# Fitting a helical minibinder to a ribonuclease surface

The site on this ribonuclease from unclassified Elusimicrobiota posed a mixed chemical problem. Aromatic and aliphatic side chains lay among arginines and the polar backbone of a strand, so a binder had to cover nonpolar surface while accommodating groups that are costly to remove from water. All structures and binding outcomes here were computed, and none was measured experimentally.

Target sequence: MPLSRFDLSLLETKRPAYLVGVDEAGRGPLAGPVTACAAWIPTASHSLISPLVNDSKKLSAPRRERALRLMLASGVRFGFGFAHPGEIDRENILEATFNAMGAAVRRLLRYTGASPASALLLVDGSHRIKRLDSCLQQPVVDGDAKSLSIAAASIYAKVVRDRWMQVLDARHPGYGLAGHKGYGTAAHLEALGRLGPSPQHRLSFAPVRQAARGGAPA

Starting minibinder, 88 residues: MTNKEKLLKALEEAFDQFSEQVSDSEESKEALKVMMGIDVKELAKYYGISKKLTKKIKKEVKEISLDFTAKEIAKEAKKKAKKLLKES

The predicted pose of the binder on its target:
Amino acid sequence: MPLSRFDLSLLETKRPAYLVGVDEAGRGPLAGPVTACAAWIPTASHSLISPLVNDSKKLSAPRRERALRLMLASGVRFGFGFAHPGEIDRENILEATFNAMGAAVRRLLRYTGASPASALLLVDGSHRIKRLDSCLQQPVVDGDAKSLSIAAASIYAKVVRDRWMQVLDARHPGYGLAGHKGYGTAAHLEALGRLGPSPQHRLSFAPVRQAARGGAPA
Amino acid sequence: MTNKEKLLKALEEAFDQFSEQVSDSEESKEALKVMMGIDVKELAKYYGISKKLTKKIKKEVKEISLDFTAKEIAKEAKKKAKKLLKES
């Protein structure tokens, strides 16, 4: 099923000036930020982008990079936001994710010159973005598999986050952050037990908290 | 507007936006520079800017000191991109 059909149907029926997909990457990892992205696809570009996204349910990292280049060359516009481990720990992962999504939307609107009232946000998941009532919002469960705009946002969020994790790996060597992207693989958990948490580890997450208490297995 | 002018405008907007969302920690500023480099690469390709000029702009952004704040890094990046695009 072409992801472009979902978006085009909404453009026809709800007629927003801007149909914006919103998604995040990195809610599950033990380290690094949650990265959110907002994406707007010019309608004329749907046919160029749709085959690349529709051909893969799970793109490899090289294919995500290629998809991003095509989207940027086709006039797709993006905004992004971050929620770093300190914020995740202070708020919680859900609230921090919404803050990052809000920032991503505001950046996209600024970049495109769109008013919030002119946008319909397609938000991945089951919830609206808190504190962004100035935009119309439609949650879309499994939205990256349904909406082309959400899929575009998902790809960008993952590419941005993967790049960020490479920087964090160089800054905090020994955890393997460039490889596992902060996820709780066996290698990451072993390193966490041996080295303890880095400043980029999410202390509010149980494996990190356990490592901070002296590394004894629970 | 020329393609170089379009590129400069897009980069200025992107660099300002990125700097507003990162802290002044060294990790965040390094990540900002990585993100700005991606924007230079991809937007320069989009607007048909030569690879030689693109590499020059990316090099200047990479070399901006981490002693600057995130906002100062964005300001320096805009200044260097503007200079290179106008001289070419």

Binder helix 1 lay against target Phe80, Arg107 and Tyr111, while helix 2 ran from target Trp164 toward Arg69 and Ala73. Each design was made from, and compared with, the parent sequence, meaning the best binder up to that point.

## 1. Y46K

Y46K reduced predicted binding. The tyrosine, in helix 2, had rested against target Ala73; with lysine, the binder could not be placed reliably. Losing a broad aromatic surface may have been responsible.

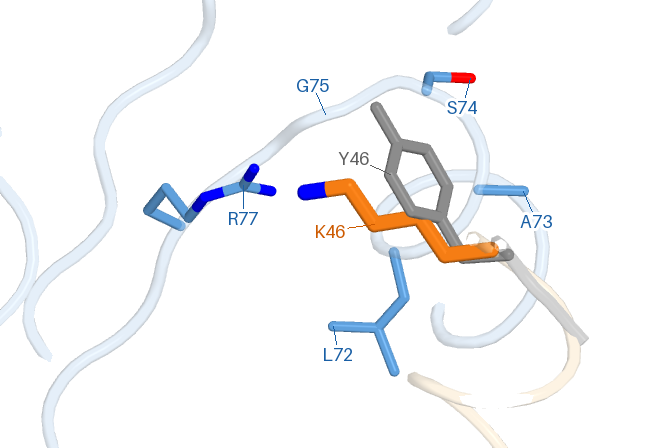
Y46K is overlaid on the parent's pose near target Leu72, Ala73 and Arg77, with the old side chain gray, the new one orange and target residues blue. Only one of the repeated predictions is pictured each time, with dashes for its possible hydrogen bonds; the discussion ignores those that don't recur across predictions.

## 2. A10Q

A10Q brought a large predicted gain. Alanine at this helix 1 position had no stable partner, whereas glutamine reached target Leu72 and hydrogen-bonded to its backbone. Binder Glu13 also gained a salt bridge to target Arg77, and binder Gln17 a hydrogen bond to the target's Phe80 backbone. The longer, polar side chain probably helped seat the helix. The edit was kept.

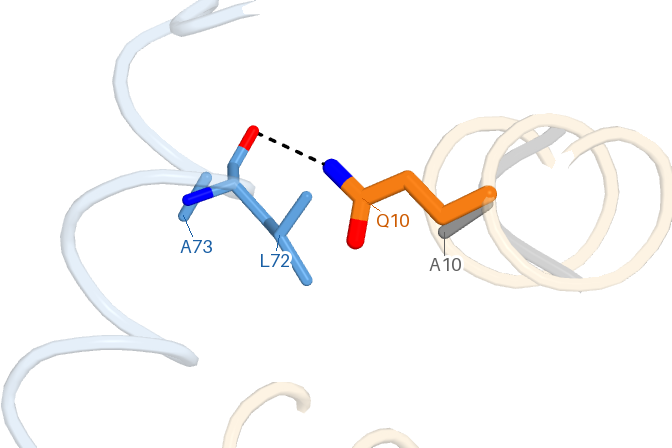
A10Q is shown beside target Leu72 and Ala73, with the old binder overlaid on the new pose.

## 3. Q10W and F18I

Predicted affinity was lower with Q10W and F18I together. Tryptophan touched target Gly75 but lost the hydrogen bond to Leu72. Farther along helix 1, Phe18 had contacted target Phe80, Phe82, Val160 and Trp164, whereas isoleucine found no lasting partner. The binder shifted, and either edit could have caused the loss.

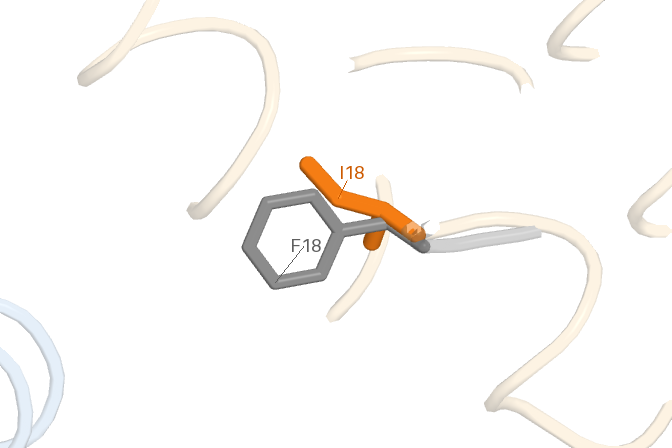
F18I is shown with the old binder overlaid on the new pose and no target residue near enough to draw.

## 4. E42I

E42I greatly reduced predicted binding. In helix 2, glutamate had formed a salt bridge with target Arg69, despite the nearby negative charge of target Glu65. Isoleucine lay against target Leu68 and Arg69, but nonpolar contact apparently could not replace the charge pair.

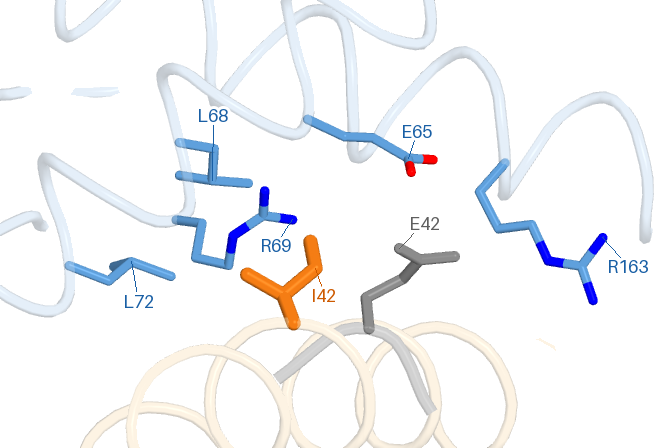
E42I is shown among target Glu65, Leu68 and Arg69.

## 5. Q10W and Q21W

Combining Q10W with Q21W caused a large predicted loss. These helix 1 glutamines had hydrogen-bonded to the target backbone, Gln10 at Leu72 and Gln21 at Phe80 and Phe82. With bulky indoles replacing both amides, no reliable binding arrangement emerged, and the edits' effects could not be separated.

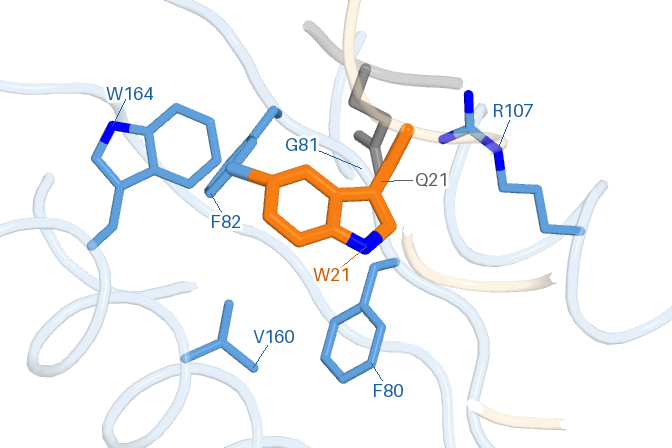
Q21W is shown with target Phe80, Phe82, Arg107 and Trp164.

## 6. E20D and Q21L

Predicted affinity was much lower after E20D and Q21L. Binder Glu20 had paired with target Arg107 and Arg110 and hydrogen-bonded to Tyr111; the shorter aspartate retained only Arg107. Leucine still covered target Phe80 through Phe82, but without glutamine's hydrogen bonds. Thinning this polar network plausibly explained the result, although neither edit was tested alone.

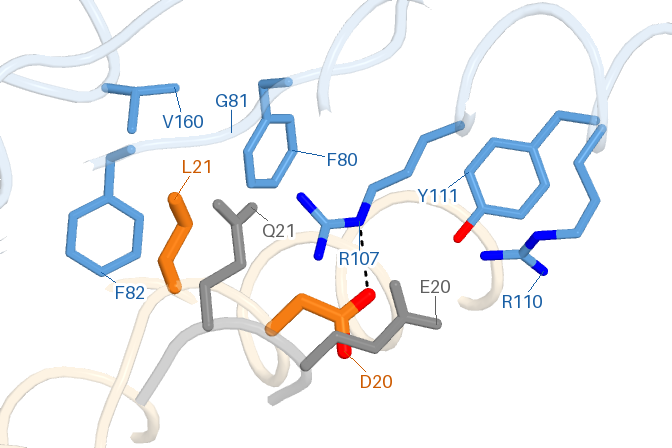
E20D and Q21L are shown near target Phe80, Phe82, Arg107, Arg110 and Tyr111.

## 7. F18L

With F18L, predicted binding improved. Leucine kept the contact with target Phe80 but gave up those with Phe82, Val160 and Trp164, so the contacts did not explain the gain. Leu18 entered the parent sequence.

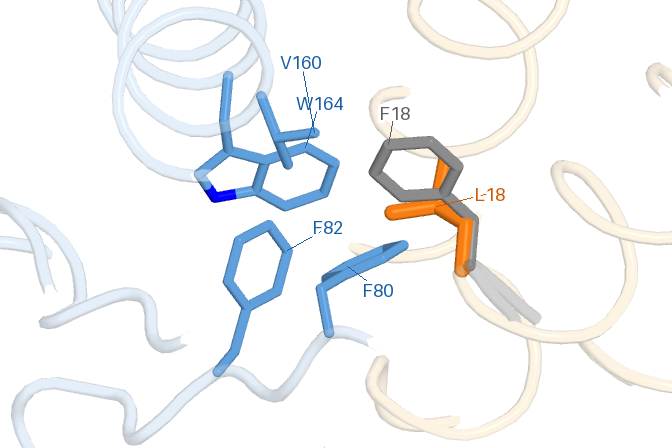
F18L is shown with target Phe80, Phe82, Val160 and Trp164.

## 8. L18V

L18V left predicted binding essentially unchanged. The smaller valine lost target Phe80 and only grazed Tyr156. The binder shifted, its Gln10 bonding to the backbone of target Ala73 instead of Leu72, and the rearrangement may have compensated. Leucine was retained.

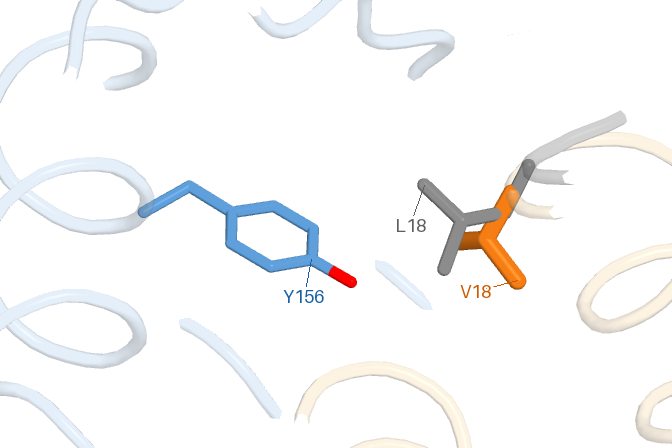
L18V is shown near target Tyr156, with the old binder overlaid on the new pose.

## 9. Y46W

Predicted affinity was about the same with Y46W. Like tyrosine, tryptophan lay against target Arg69 and Ala73, and it also reached Leu70, while some helix 1 contacts lapsed. Alongside the lysine result, this suggested that an aromatic ring suited the position, with no benefit from enlarging it. Tyrosine stayed.

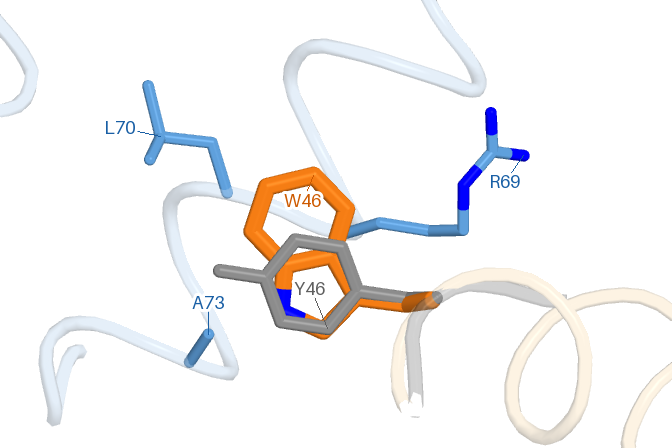
Y46W is shown beside target Arg69, Leu70 and Ala73.

## 10. A31E and I38D

The pair A31E and I38D produced a large predicted loss. In helix 2, Glu31 kept alanine's contact with target Trp164 and added Val167 and Arg171, while Asp38 lost isoleucine's hold on target Arg163. Carboxylates are costly to dehydrate and may have suited these nonpolar contacts poorly, but each edit's share was unresolved.

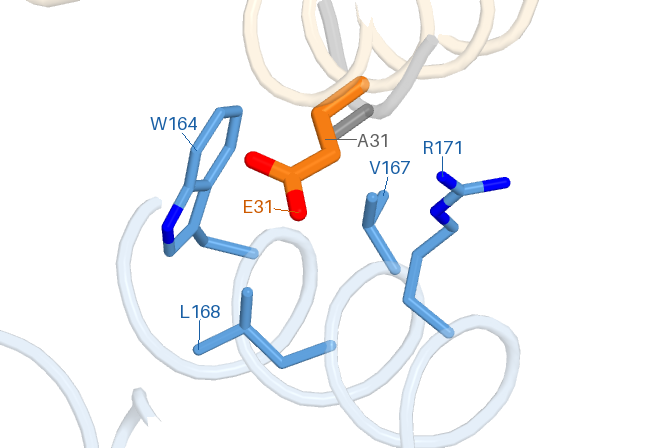
A31E is shown with target Trp164, Val167, Leu168 and Arg171.

## 11. Q21V

Q21V made little difference to predicted binding. Valine preserved contact with target Phe80, Gly81 and Phe82 but lost the hydrogen bonds to Phe80, Phe82 and Arg107. Those bonds therefore seemed dispensable, casting suspicion on E20D in design 6, although that design had a different parent sequence. The edit was not kept.

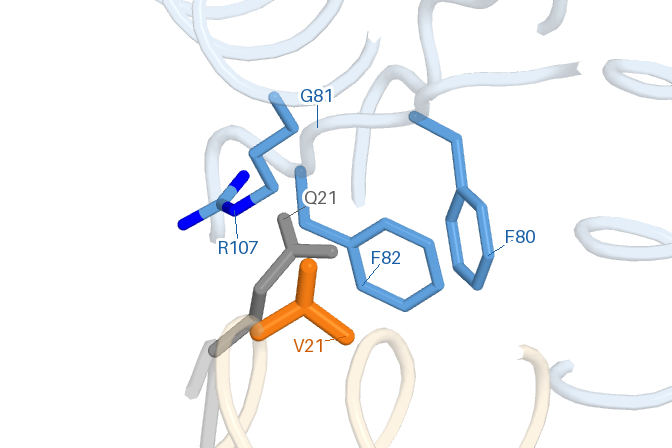
Q21V is shown beside target Phe80, Gly81, Phe82 and Arg107.

## 12. Q21W

Q21W alone left predicted affinity roughly level. Tryptophan settled against target Phe80, Phe82 and Arg107 as the binder shifted. This tolerance of bulk pointed toward Q10W as the problem in design 5, though the intervening F18L might have made room. Glutamine remained.

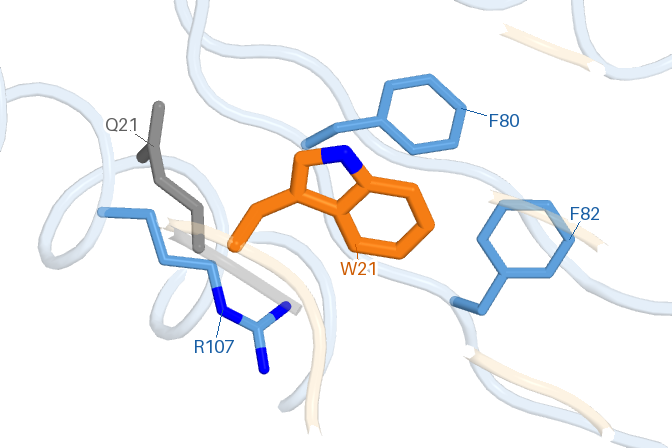
Q21W is shown near target Phe80, Phe82 and Arg107, with the old binder overlaid on the new pose.

## 13. S28E

Predicted affinity was higher with S28E. Serine in helix 2 had made no persistent contact, whereas glutamate reached target Phe82 and His84 and hydrogen-bonded to the histidine. The binder moved and its Gln10 lost target Leu72, but the new interactions apparently outweighed this. Glu28 was carried forward.

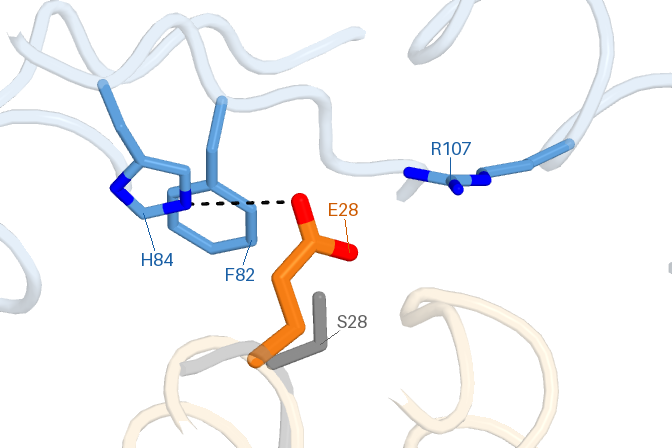
S28E is shown near target Phe82, His84 and Arg107, with the old binder overlaid on the new pose.

## 14. Q17N

After Q17N, predicted binding was effectively unchanged. The shorter amide still touched target Tyr111 but no longer bonded to the Phe78 backbone. A new hydrogen bond from binder Glu13 to target Tyr111 may have offset this. The parent sequence kept Gln17.

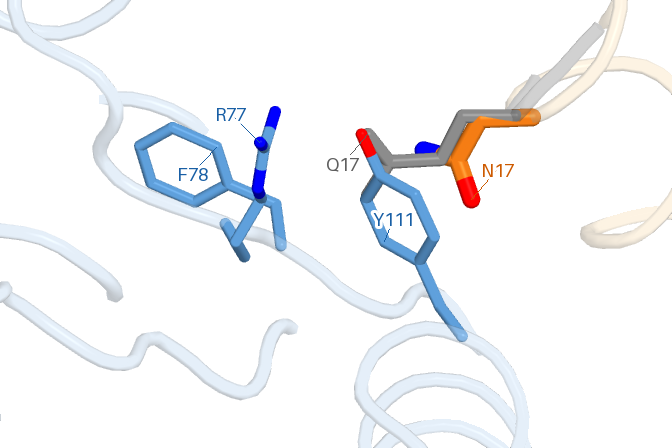
Q17N is shown with target Arg77, Phe78 and Tyr111.

## 15. E28D

E28D gave neither a clear predicted gain nor a loss. Aspartate preserved the hydrogen bond to target His84 without glutamate's packing against Phe82 and His84, suggesting that this bond mattered more than side-chain length. Glutamate was retained.

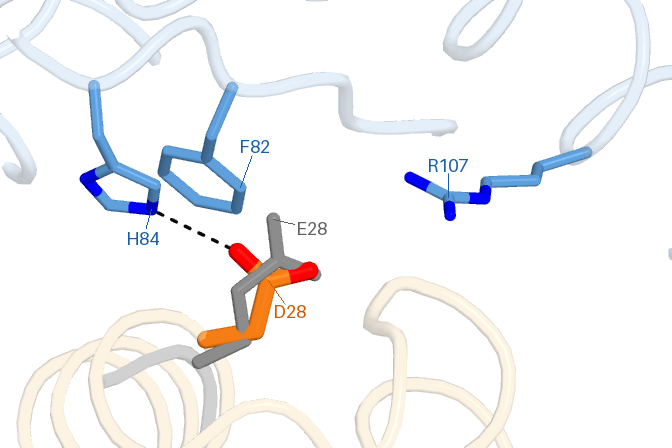
E28D is shown beside target Phe82, His84 and Arg107.

## 16. Q21S and A31M

Together, Q21S and A31M improved predicted binding. Serine maintained the hydrogen bond to the target's Phe80 backbone. Alanine had only brushed target Phe82 and Trp164, whereas the long, flexible methionine nestled against both and against His84. Better coverage of these rings was a plausible cause, but neither edit was isolated. Both were kept.

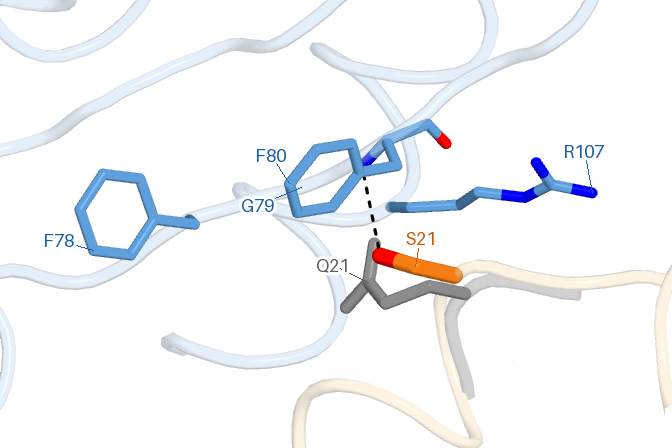
Q21S is shown with target Phe78, Gly79, Phe80 and Arg107.

## 17. K45E

K45E left predicted affinity about where it was. This helix 2 edit replaced a like-charge encounter with target Arg69 by a salt bridge. However, binder Lys41 now lay near the same arginine, perhaps cancelling the benefit. Lys45 stayed.

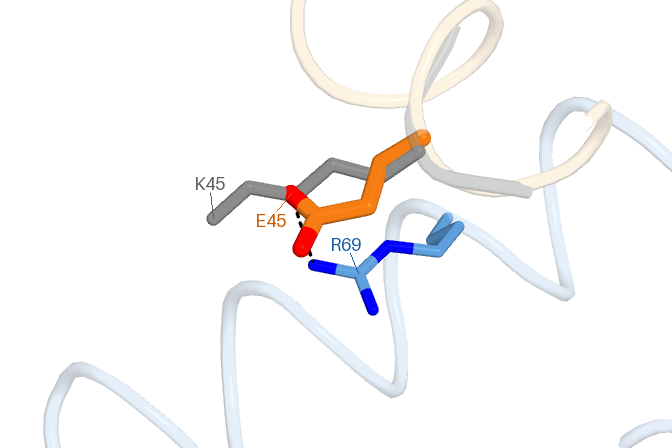
K45E is shown beside target Arg69.

## What the target wants from a binder

Design 16 was the best overall. It carried A10Q, F18L, Q21S, S28E and A31M, with a confidently modelled interface and much higher predicted affinity than the start.

Final sequence: MTNKEKLLKQLEEAFDQLSESVSDSEEEKEMLKVMMGIDVKELAKYYGISKKLTKKIKKEVKEISLDFTAKEIAKEAKKKAKKLLKES

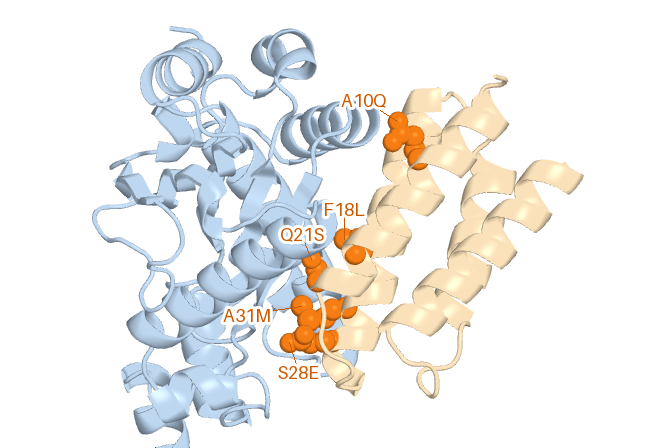
The final complex is shown with the target pale blue, the binder pale orange and side chains that differ from the start as orange spheres.

On binder helix 1, the predictions favored polar side chains with reach: Gln10 for the target backbone around Leu72 and Ala73, and Glu13 and Glu20 for target Arg77 and Arg110. Position 18 did better with leucine than phenylalanine and also accepted valine. Position 17 took either amide, and position 21 tolerated varied sizes.

On helix 2, they favored a carboxylate at position 28 for target His84, Glu42 for target Arg69, and an aromatic ring at position 46 beside target Ala73. In between, the binder's nonpolar Met31, Val34, Met35 and Ile38 covered the target patch around Phe82, Val160 and Trp164.

The predictions argued against lysine at binder position 46 and isoleucine at 42. On the less certain evidence of paired edits, they also disfavored tryptophan at 10, shortening Glu20, and introducing acids at 31 and 38 together.